The starting design is a nanobody that lays its CDR2 alongside a strand of its target, a putative redox protein from Elusimicrobium. Every structure and binding change described here comes from computation, and none has been measured.

Target sequence: MSKIVTTYLGDGEAESFYPEVGEKIFTDLPLDNGGKGRKFSATDIFTASLAACIVTIMGKMAESRGDSLKGAKIEIEKIMESNPRRIGKFIIDIIFPEGISKEKMEMYSKVIHTCPVHNSIHPDIKVEVNIK

Starting nanobody, numbered sequentially rather than by an antibody scheme: QVQLVESGGGLVQAGGSLRLSCAASGSISNIISMGWYRQAPGKQRELVAAILKGIIYLYADSVKGRFTISRDNAKNTVYLQMNSLKPGDTAVYYCNLEIKEDDGEADYWGQGTQVTVSS

Modelled complex:
């Protein structure tokens, strides 16, 4: 397994490269933290990683039960706090595709507690999940 | 042996508020979720709100923005604050506790408390 290599590009920008897959992610400092806000910030990537983990865990559970969550969406918002600057809360809306019963929506949403990204974040971060 | 005691139900006019509480007692470890379901006559029981692993606050779409689930950090107790109540919220509200066991999950349910919202 290769390491992810992150290089500072100057002017608040960074490139993170995953050689094993050949993929890159670019970040910039956000406007509200002294940057130009041209790209995802580091905390935006952190936020997106939680959403990706949630939708993937739900999707895999559904597939194992003969369902499909293809087209499901996670809308996620980070709520920033200060002293120190940190994420204090995530607000998550889960939007299921058509054809998923309410009972199944409830079941799949509960699997979120098994998400590795969620289980790796600071426990003081509040997570609110709304089933749409 | 786990016991769940609900309280706080009753009759309220539309637009009003109620606060439900549920206290869990007994041998409780490895809590997966604790929260509230409701069942109206002729309907299937549905999720209202739950706290997963003590830190994820899960809500049904129908109650978002009106109901708030919270917990007492020192106790195995959850609360449901129900604001802006509507006749459609009329149901028996059940407390639910899920815990992790070695080879599965175990569910415990309260007896239910009636909430009636008059128009």

Binder residues Y57, Y59 and D61 form backbone hydrogen bonds along target V127, V129 and I131. Beside them, binder I56 and L58 fit between that strand and the target's helices, while L52 rests against target K110, and I32 and K53 against target H113. Salt bridges join binder E46, D61, K64 and E98 to target K102, K132, D93 and K110, respectively.

What happens when the binder takes L52S and Y57E?

Prediction: The modelled interface deteriorates. No reliable pose emerges, so the new contacts are unknown. Serine may be too small to replace leucine against target K110, and glutamate may suit the paired strand less well than tyrosine.

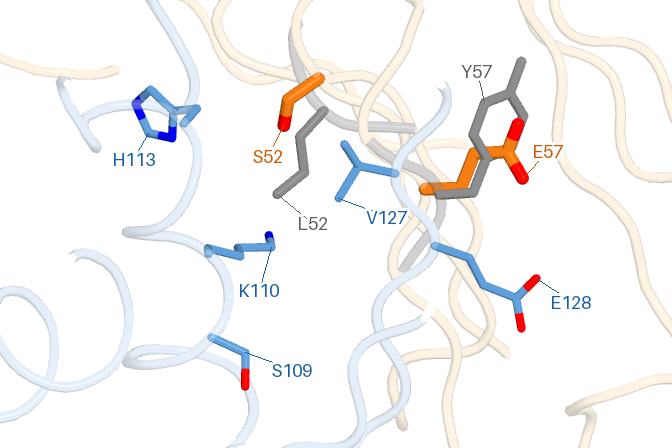
Binder edits L52S and Y57E near target K110, H113 and V127, with old side chains gray, new ones orange and target residues blue. The close-ups each come from a single predicted structure, whose polar contacts are dashed; the discussion ignores those that don't recur across predictions.

How does the starting design respond to Y57L, E98N and A106Y?

Prediction: The combination is computed to be harmless, but brings no gain and is not kept. Binder L57 retains the backbone bonds to target V127 and V129, and binder position 106 makes no lasting contact either way. N98 gives up the salt bridge to target K110, which suggests that bridge is dispensable here.

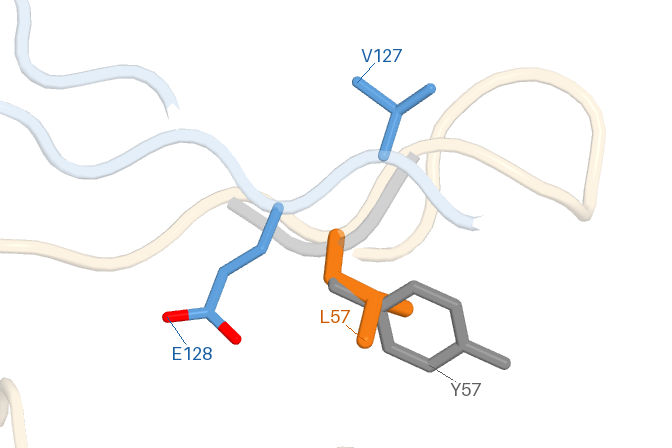
Binder edit Y57L beside target V127 and E128.

What about Y59V with N96Q?

Prediction: This mutant is computed to be strongly unfavorable, and its placement is uncertain. Binder Y59 lies against target E128, a contact that the shorter valine may not supply. N96 only grazes target K110, though lengthening it could also contribute.

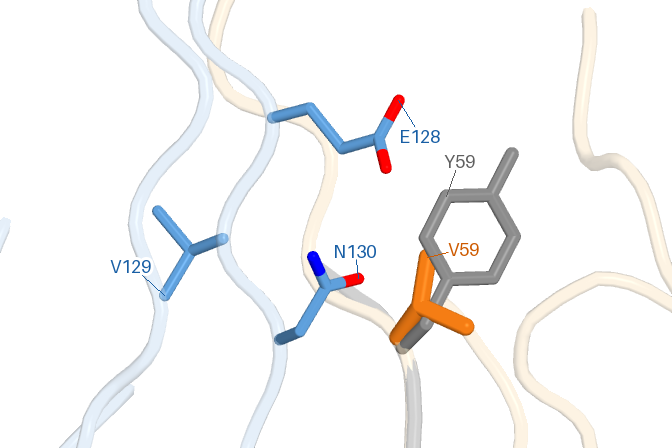
Binder edit Y59V with target E128, V129 and N130.

Suppose two arginines come in, as L52R and E98R?

Prediction: The modelled interface deteriorates sharply, leaving no dependable pose. Both original residues touch target K110, one through packing and one through a salt bridge. Placing positive charges around that lysine plausibly turns attraction into repulsion.

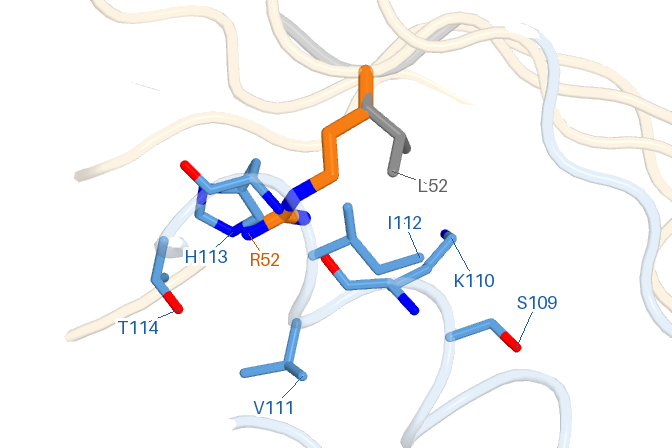
Binder edit L52R, laid onto the earlier pose, near target K110, I112 and H113.

Where do K53R and Y59H lead?

Prediction: The pair is predicted to be very harmful, and the binder cannot be placed with confidence. Arginine preserves the charge beside target H113, whereas histidine offers target E128 a smaller, more polar ring. Position 59 is again a suspect, but neither edit is tested alone.

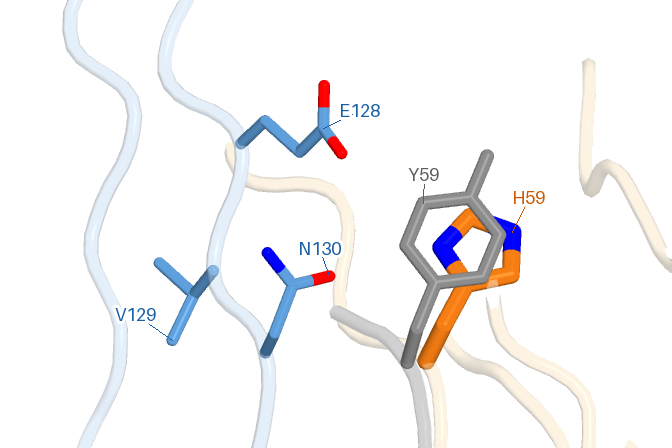
Binder edit Y59H alongside target E128, V129 and N130.

What do the aspartates of S33D and E98D do?

Prediction: They are computed to be highly unfavorable, with no trustworthy pose. Binder S33 brushes target K110 and E98 pairs with its charge, so acids might seem welcome. Aspartate has less reach than glutamate, but the contacts do not explain so large a loss.

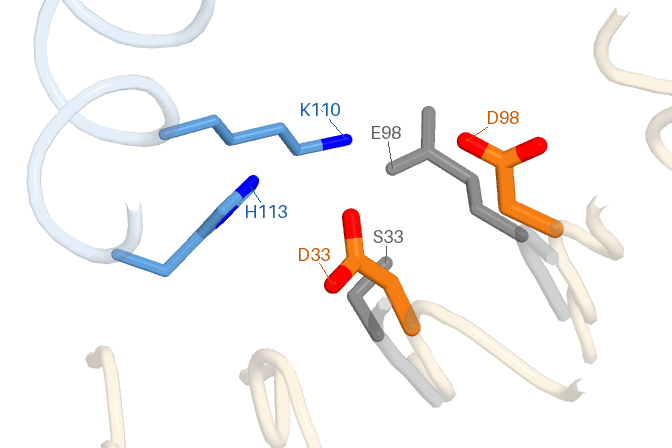
Binder edits S33D and E98D near target K110 and H113.

How does L52D fare alongside Y57L?

Prediction: The modelled interface deteriorates greatly, and the binding arrangement is unresolved. Since Y57L is tolerated in an earlier mutant, L52D is the likelier cause. Leucine can lie along the hydrocarbon stem of target K110, where a short, charged aspartate would be costly to shield from water.

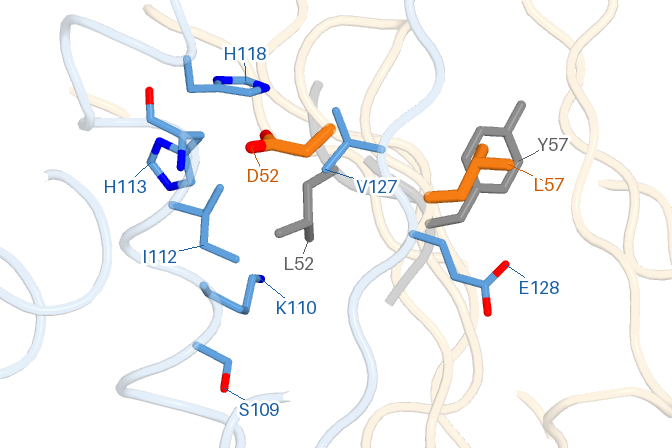
Binder edits L52D and Y57L with target K110, I112, H113 and V127.

And if Y57L is paired with I32N?

Prediction: The modelled interface improves, and this mutant becomes the best design so far. Binder N32 still leans on target H113, L57 keeps its backbone bonds, and the unchanged L52 now reaches target I112. That added nonpolar contact may explain the gain, though neither edit can claim it alone.

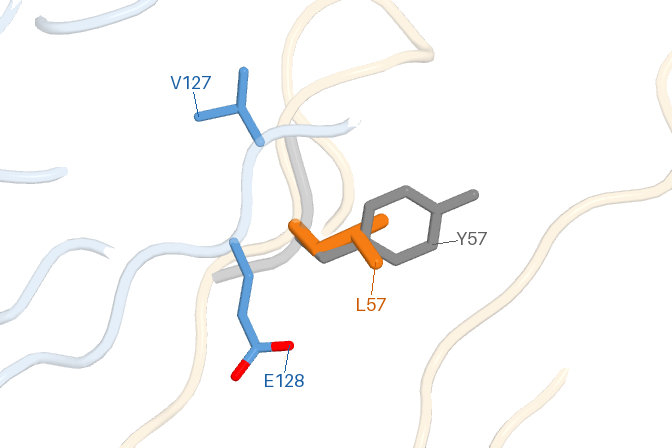
Binder edit Y57L next to target V127 and E128.

Building on that design, what follows from I55G, L57T and E101R?

Prediction: The trio is predicted to be very helpful, and all three edits are carried forward. Binder G55 gives up the packing against target H118 and just skims V127. T57 adds a hydrogen bond to the backbone of target V127, while position 101 still has no stable contact. Binder L52 also gains target H113, and I56 gains target V129. Perhaps glycine's flexibility lets the loop settle closer, but its share is not isolated.

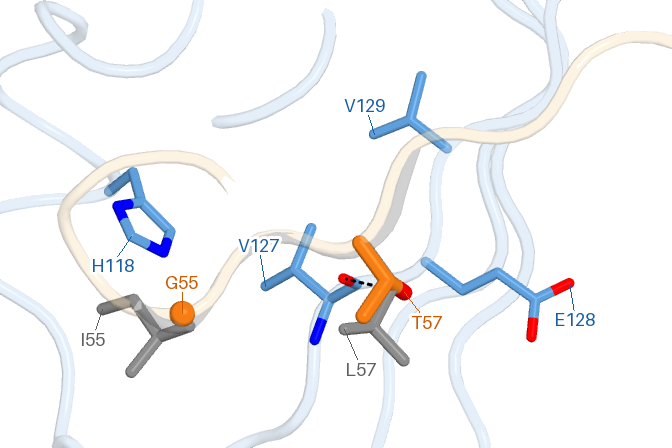
Binder edits I55G and L57T near target H118, V127 and V129.

What is the effect of adding N32S and L58T?

Prediction: The modelled interface deteriorates severely. Binder L58 touches target S109, K110, V129 and I131, and threonine keeps only V129. S32 also slips almost clear of target H113. Both smaller side chains appear to leave useful surface uncovered.

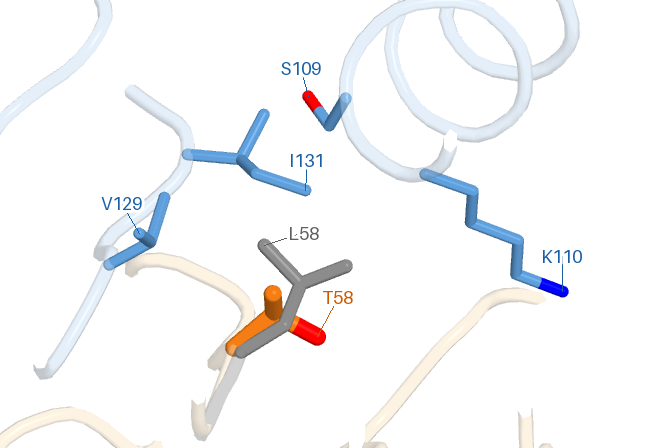
Binder edit L58T among target S109, K110, V129 and I131.

How do L52Q and G55L compare with the best design so far?

Prediction: They are computed to be very unfavorable. Binder Q52 gains hydrogen bonds to the backbone of target S109 and H113 but leaves I112. L55 meets target D124 and K126 and bonds to the V127 backbone, while G54 bonds to target H118. Meanwhile, binder Y37 loses its bond to target K110, and I56 and L58 lose target V129 and I131, respectively. The new contacts apparently cannot repay the disturbed central packing.

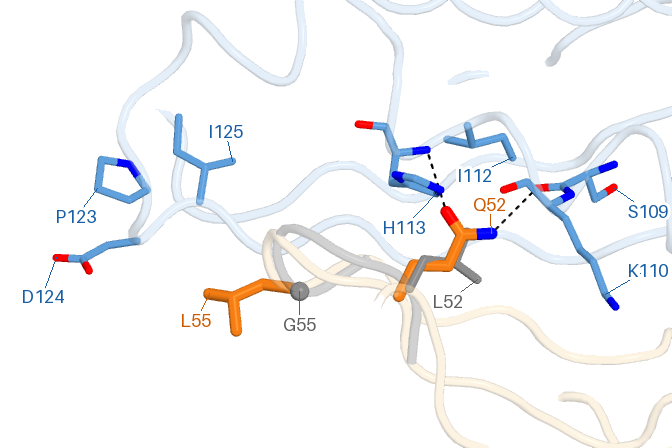
Binder edits L52Q and G55L with target S109, I112, H113 and D124.

What comes of L52V, K53H and L58Y together?

Prediction: This mutant is predicted to be very harmful, with no convincing pose. Valine shortens the binder's reach toward target K110 and I112, histidine alters the contact with target H113, and tyrosine may crowd the space L58 fills. Any of these could contribute.

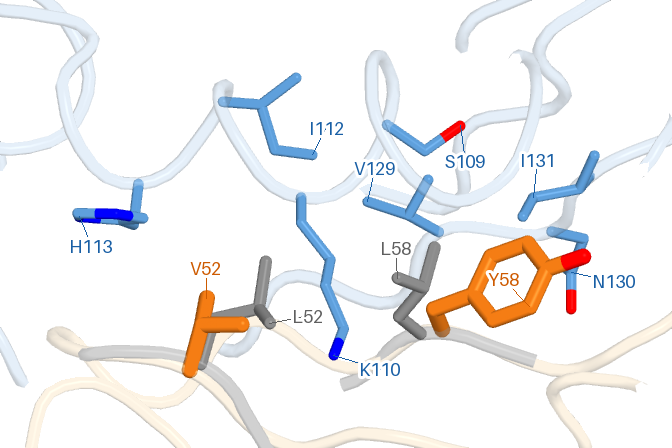
Binder edits L52V and L58Y, overlaid on the earlier pose, near target K110, I112, V129 and I131.

What if the edits are I56Q, N96Y and E98D?

Prediction: The modelled interface deteriorates markedly, and no clear placement remains. In the best design so far, N96 and E98 hardly reach target K110, while I56 nestles among target I112, H118, V127 and V129. A polar amide in that largely hydrophobic patch is a plausible cause.

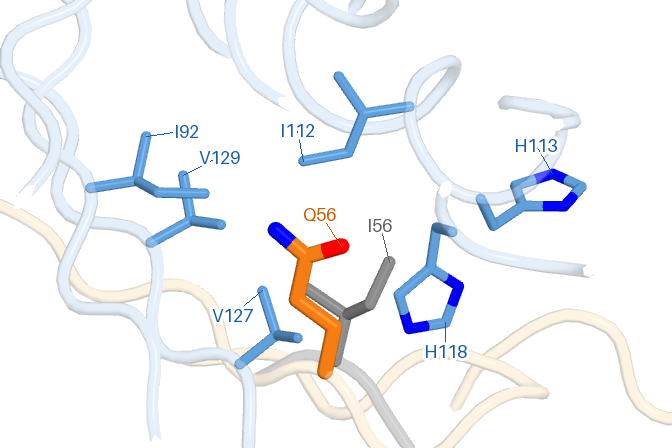
Binder edit I56Q, set on the earlier pose, amid target I112, H118, V127 and V129.

How does the binder take L58E, Y59F and E98Q?

Prediction: The set is computed to be strongly unfavorable and yields no reliable complex. Glutamate would put a charge where L58 meets the nonpolar target V129 and I131. That seems more disruptive than removing the hydroxyl of binder Y59 or the charge of E98, though the effects cannot be separated.

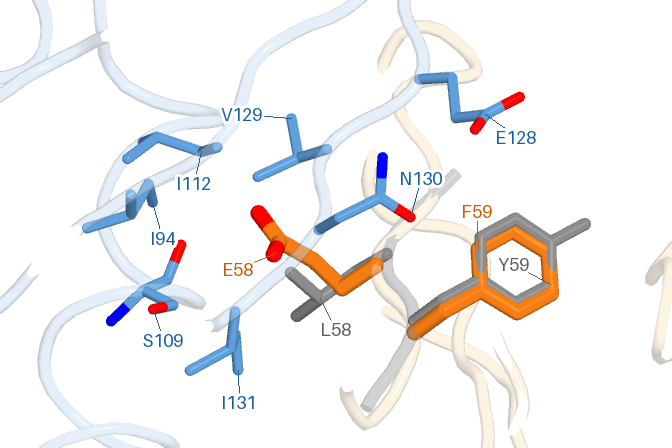
Binder edits L58E and Y59F, laid onto the earlier pose, beside target E128, V129 and I131.

What should we expect from N32L, K53I and T57H?

Prediction: These edits are predicted to be harmful. Binder I53 maintains contact with target H113, but L32 scarcely reaches it. H57 preserves the strand pairing without threonine's extra bond, and L52 loses target I112. Looser packing against the helix may account for the decline.

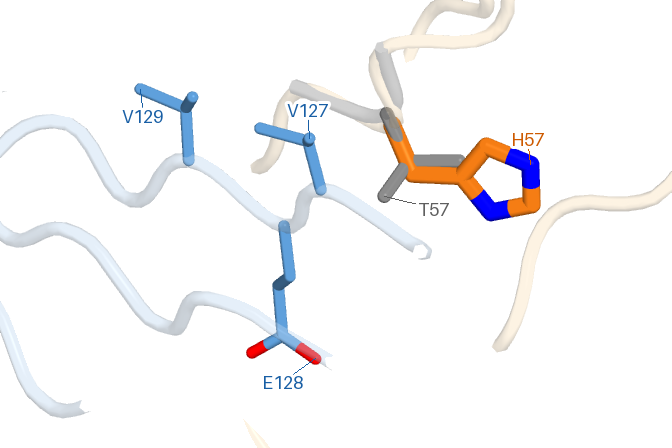
Binder edit T57H by target V127, E128 and V129.

Which way do I28V and T57L move the design?

Prediction: The pair is computed to be favorable and joins the best design so far. Binder position 28 has no persistent target contact before or after. L57 keeps the backbone bonds to target V127 and V129 while dropping threonine's extra bond, so that bond seems unnecessary. The contacts do not explain the gain itself.

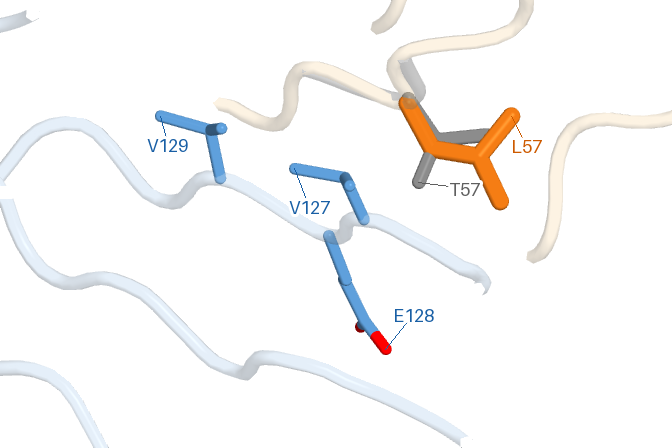
Binder edit T57L by target V127, E128 and V129.

From there, what do L52F, G54S and L58V bring?

Prediction: The modelled interface deteriorates steeply, and the pose becomes uncertain. Phenylalanine may be too bulky against target K110 and I112, and valine too short to span target S109 and I131. Serine could also restrict the binder's turn, where G54 lightly touches target H118.

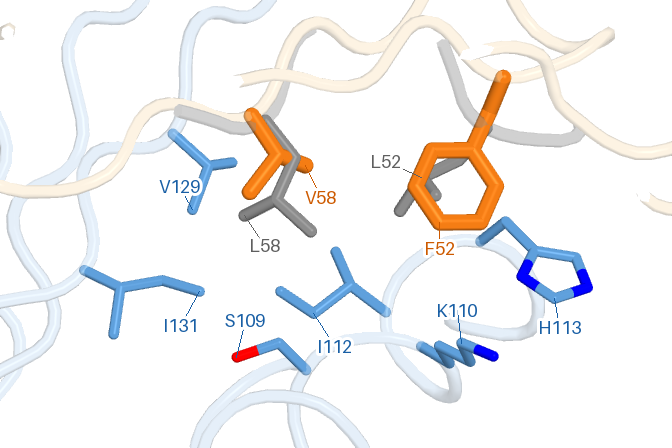
Binder edits L52F and L58V near target K110, I112, V129 and I131.

What results from L52M, K53R and G55D?

Prediction: This mutant is computed to be unfavorable and is set aside. Binder M52 holds target K110 but loses I112, while R53 still meets target H113 and D55 only brushes V127. Binder E46 and I56 also lose packing against target K102 and V129, respectively, suggesting a looser fit overall.

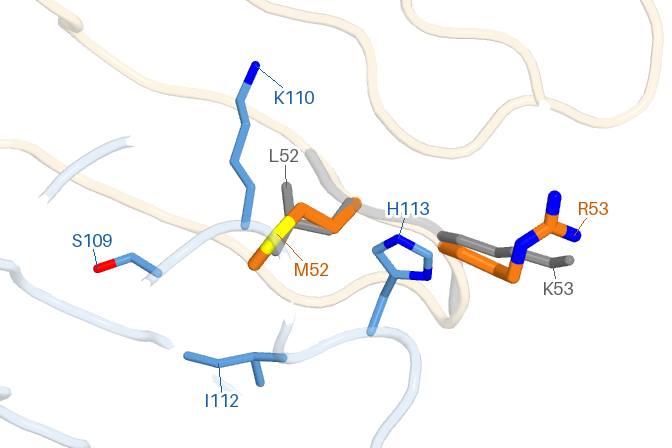
Binder edits L52M and K53R with target K110, I112 and H113.

The best design overall carries I28V, I32N, I55G, Y57L and E101R. Its interface is modelled with confidence and is predicted to improve greatly on the start.

Final sequence: QVQLVESGGGLVQAGGSLRLSCAASGSVSNINSMGWYRQAPGKQRELVAAILKGGILLYADSVKGRFTISRDNAKNTVYLQMNSLKPGDTAVYYCNLEIKRDDGEADYWGQGTQVTVSS

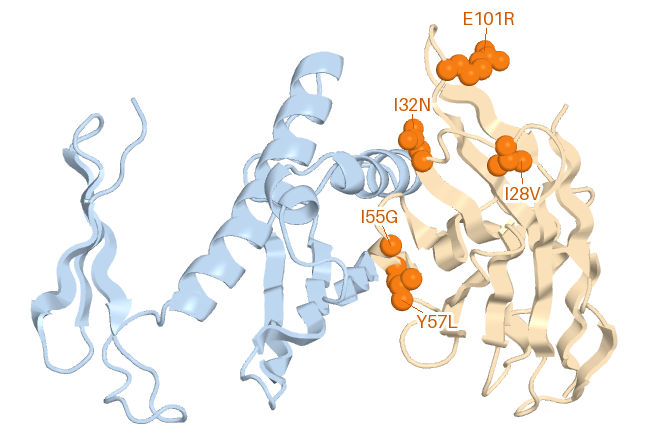
The whole final complex, with the target pale blue, the binder pale orange and side chains that differ from the start as orange spheres.

What, then, does this target want from a binder? The predictions favor backbone pairing from binder positions 57, 59 and 61 to target V127, V129 and I131, supported by closely fitted aliphatic side chains. Binder L52 covers target K110 and I112, I56 fills the patch around target I112, H118 and V127, and L58 bridges helix and strand. Binder Y59 lies against target E128. Every mutant that replaces one of these four fares worse, though always with other edits present.

Binder position 57 is more permissive, probably because it works through its backbone, and leucine appears there in the best design. Glycine at 55 and asparagine at 32 also belong to favored combinations. Around this center, binder K53 meets target H113, Y37 and E98 engage target K110, L47 meets target E106, and E46, D61 and K64 supply complementary charges.

The predictions argue against polar or charged replacements at binder positions 52, 56 and 58, against resizing the leucines at 52 and 58, and against clustering positive charge around target K110. They favor keeping the central nonpolar packing intact over trading it for extra hydrogen bonds.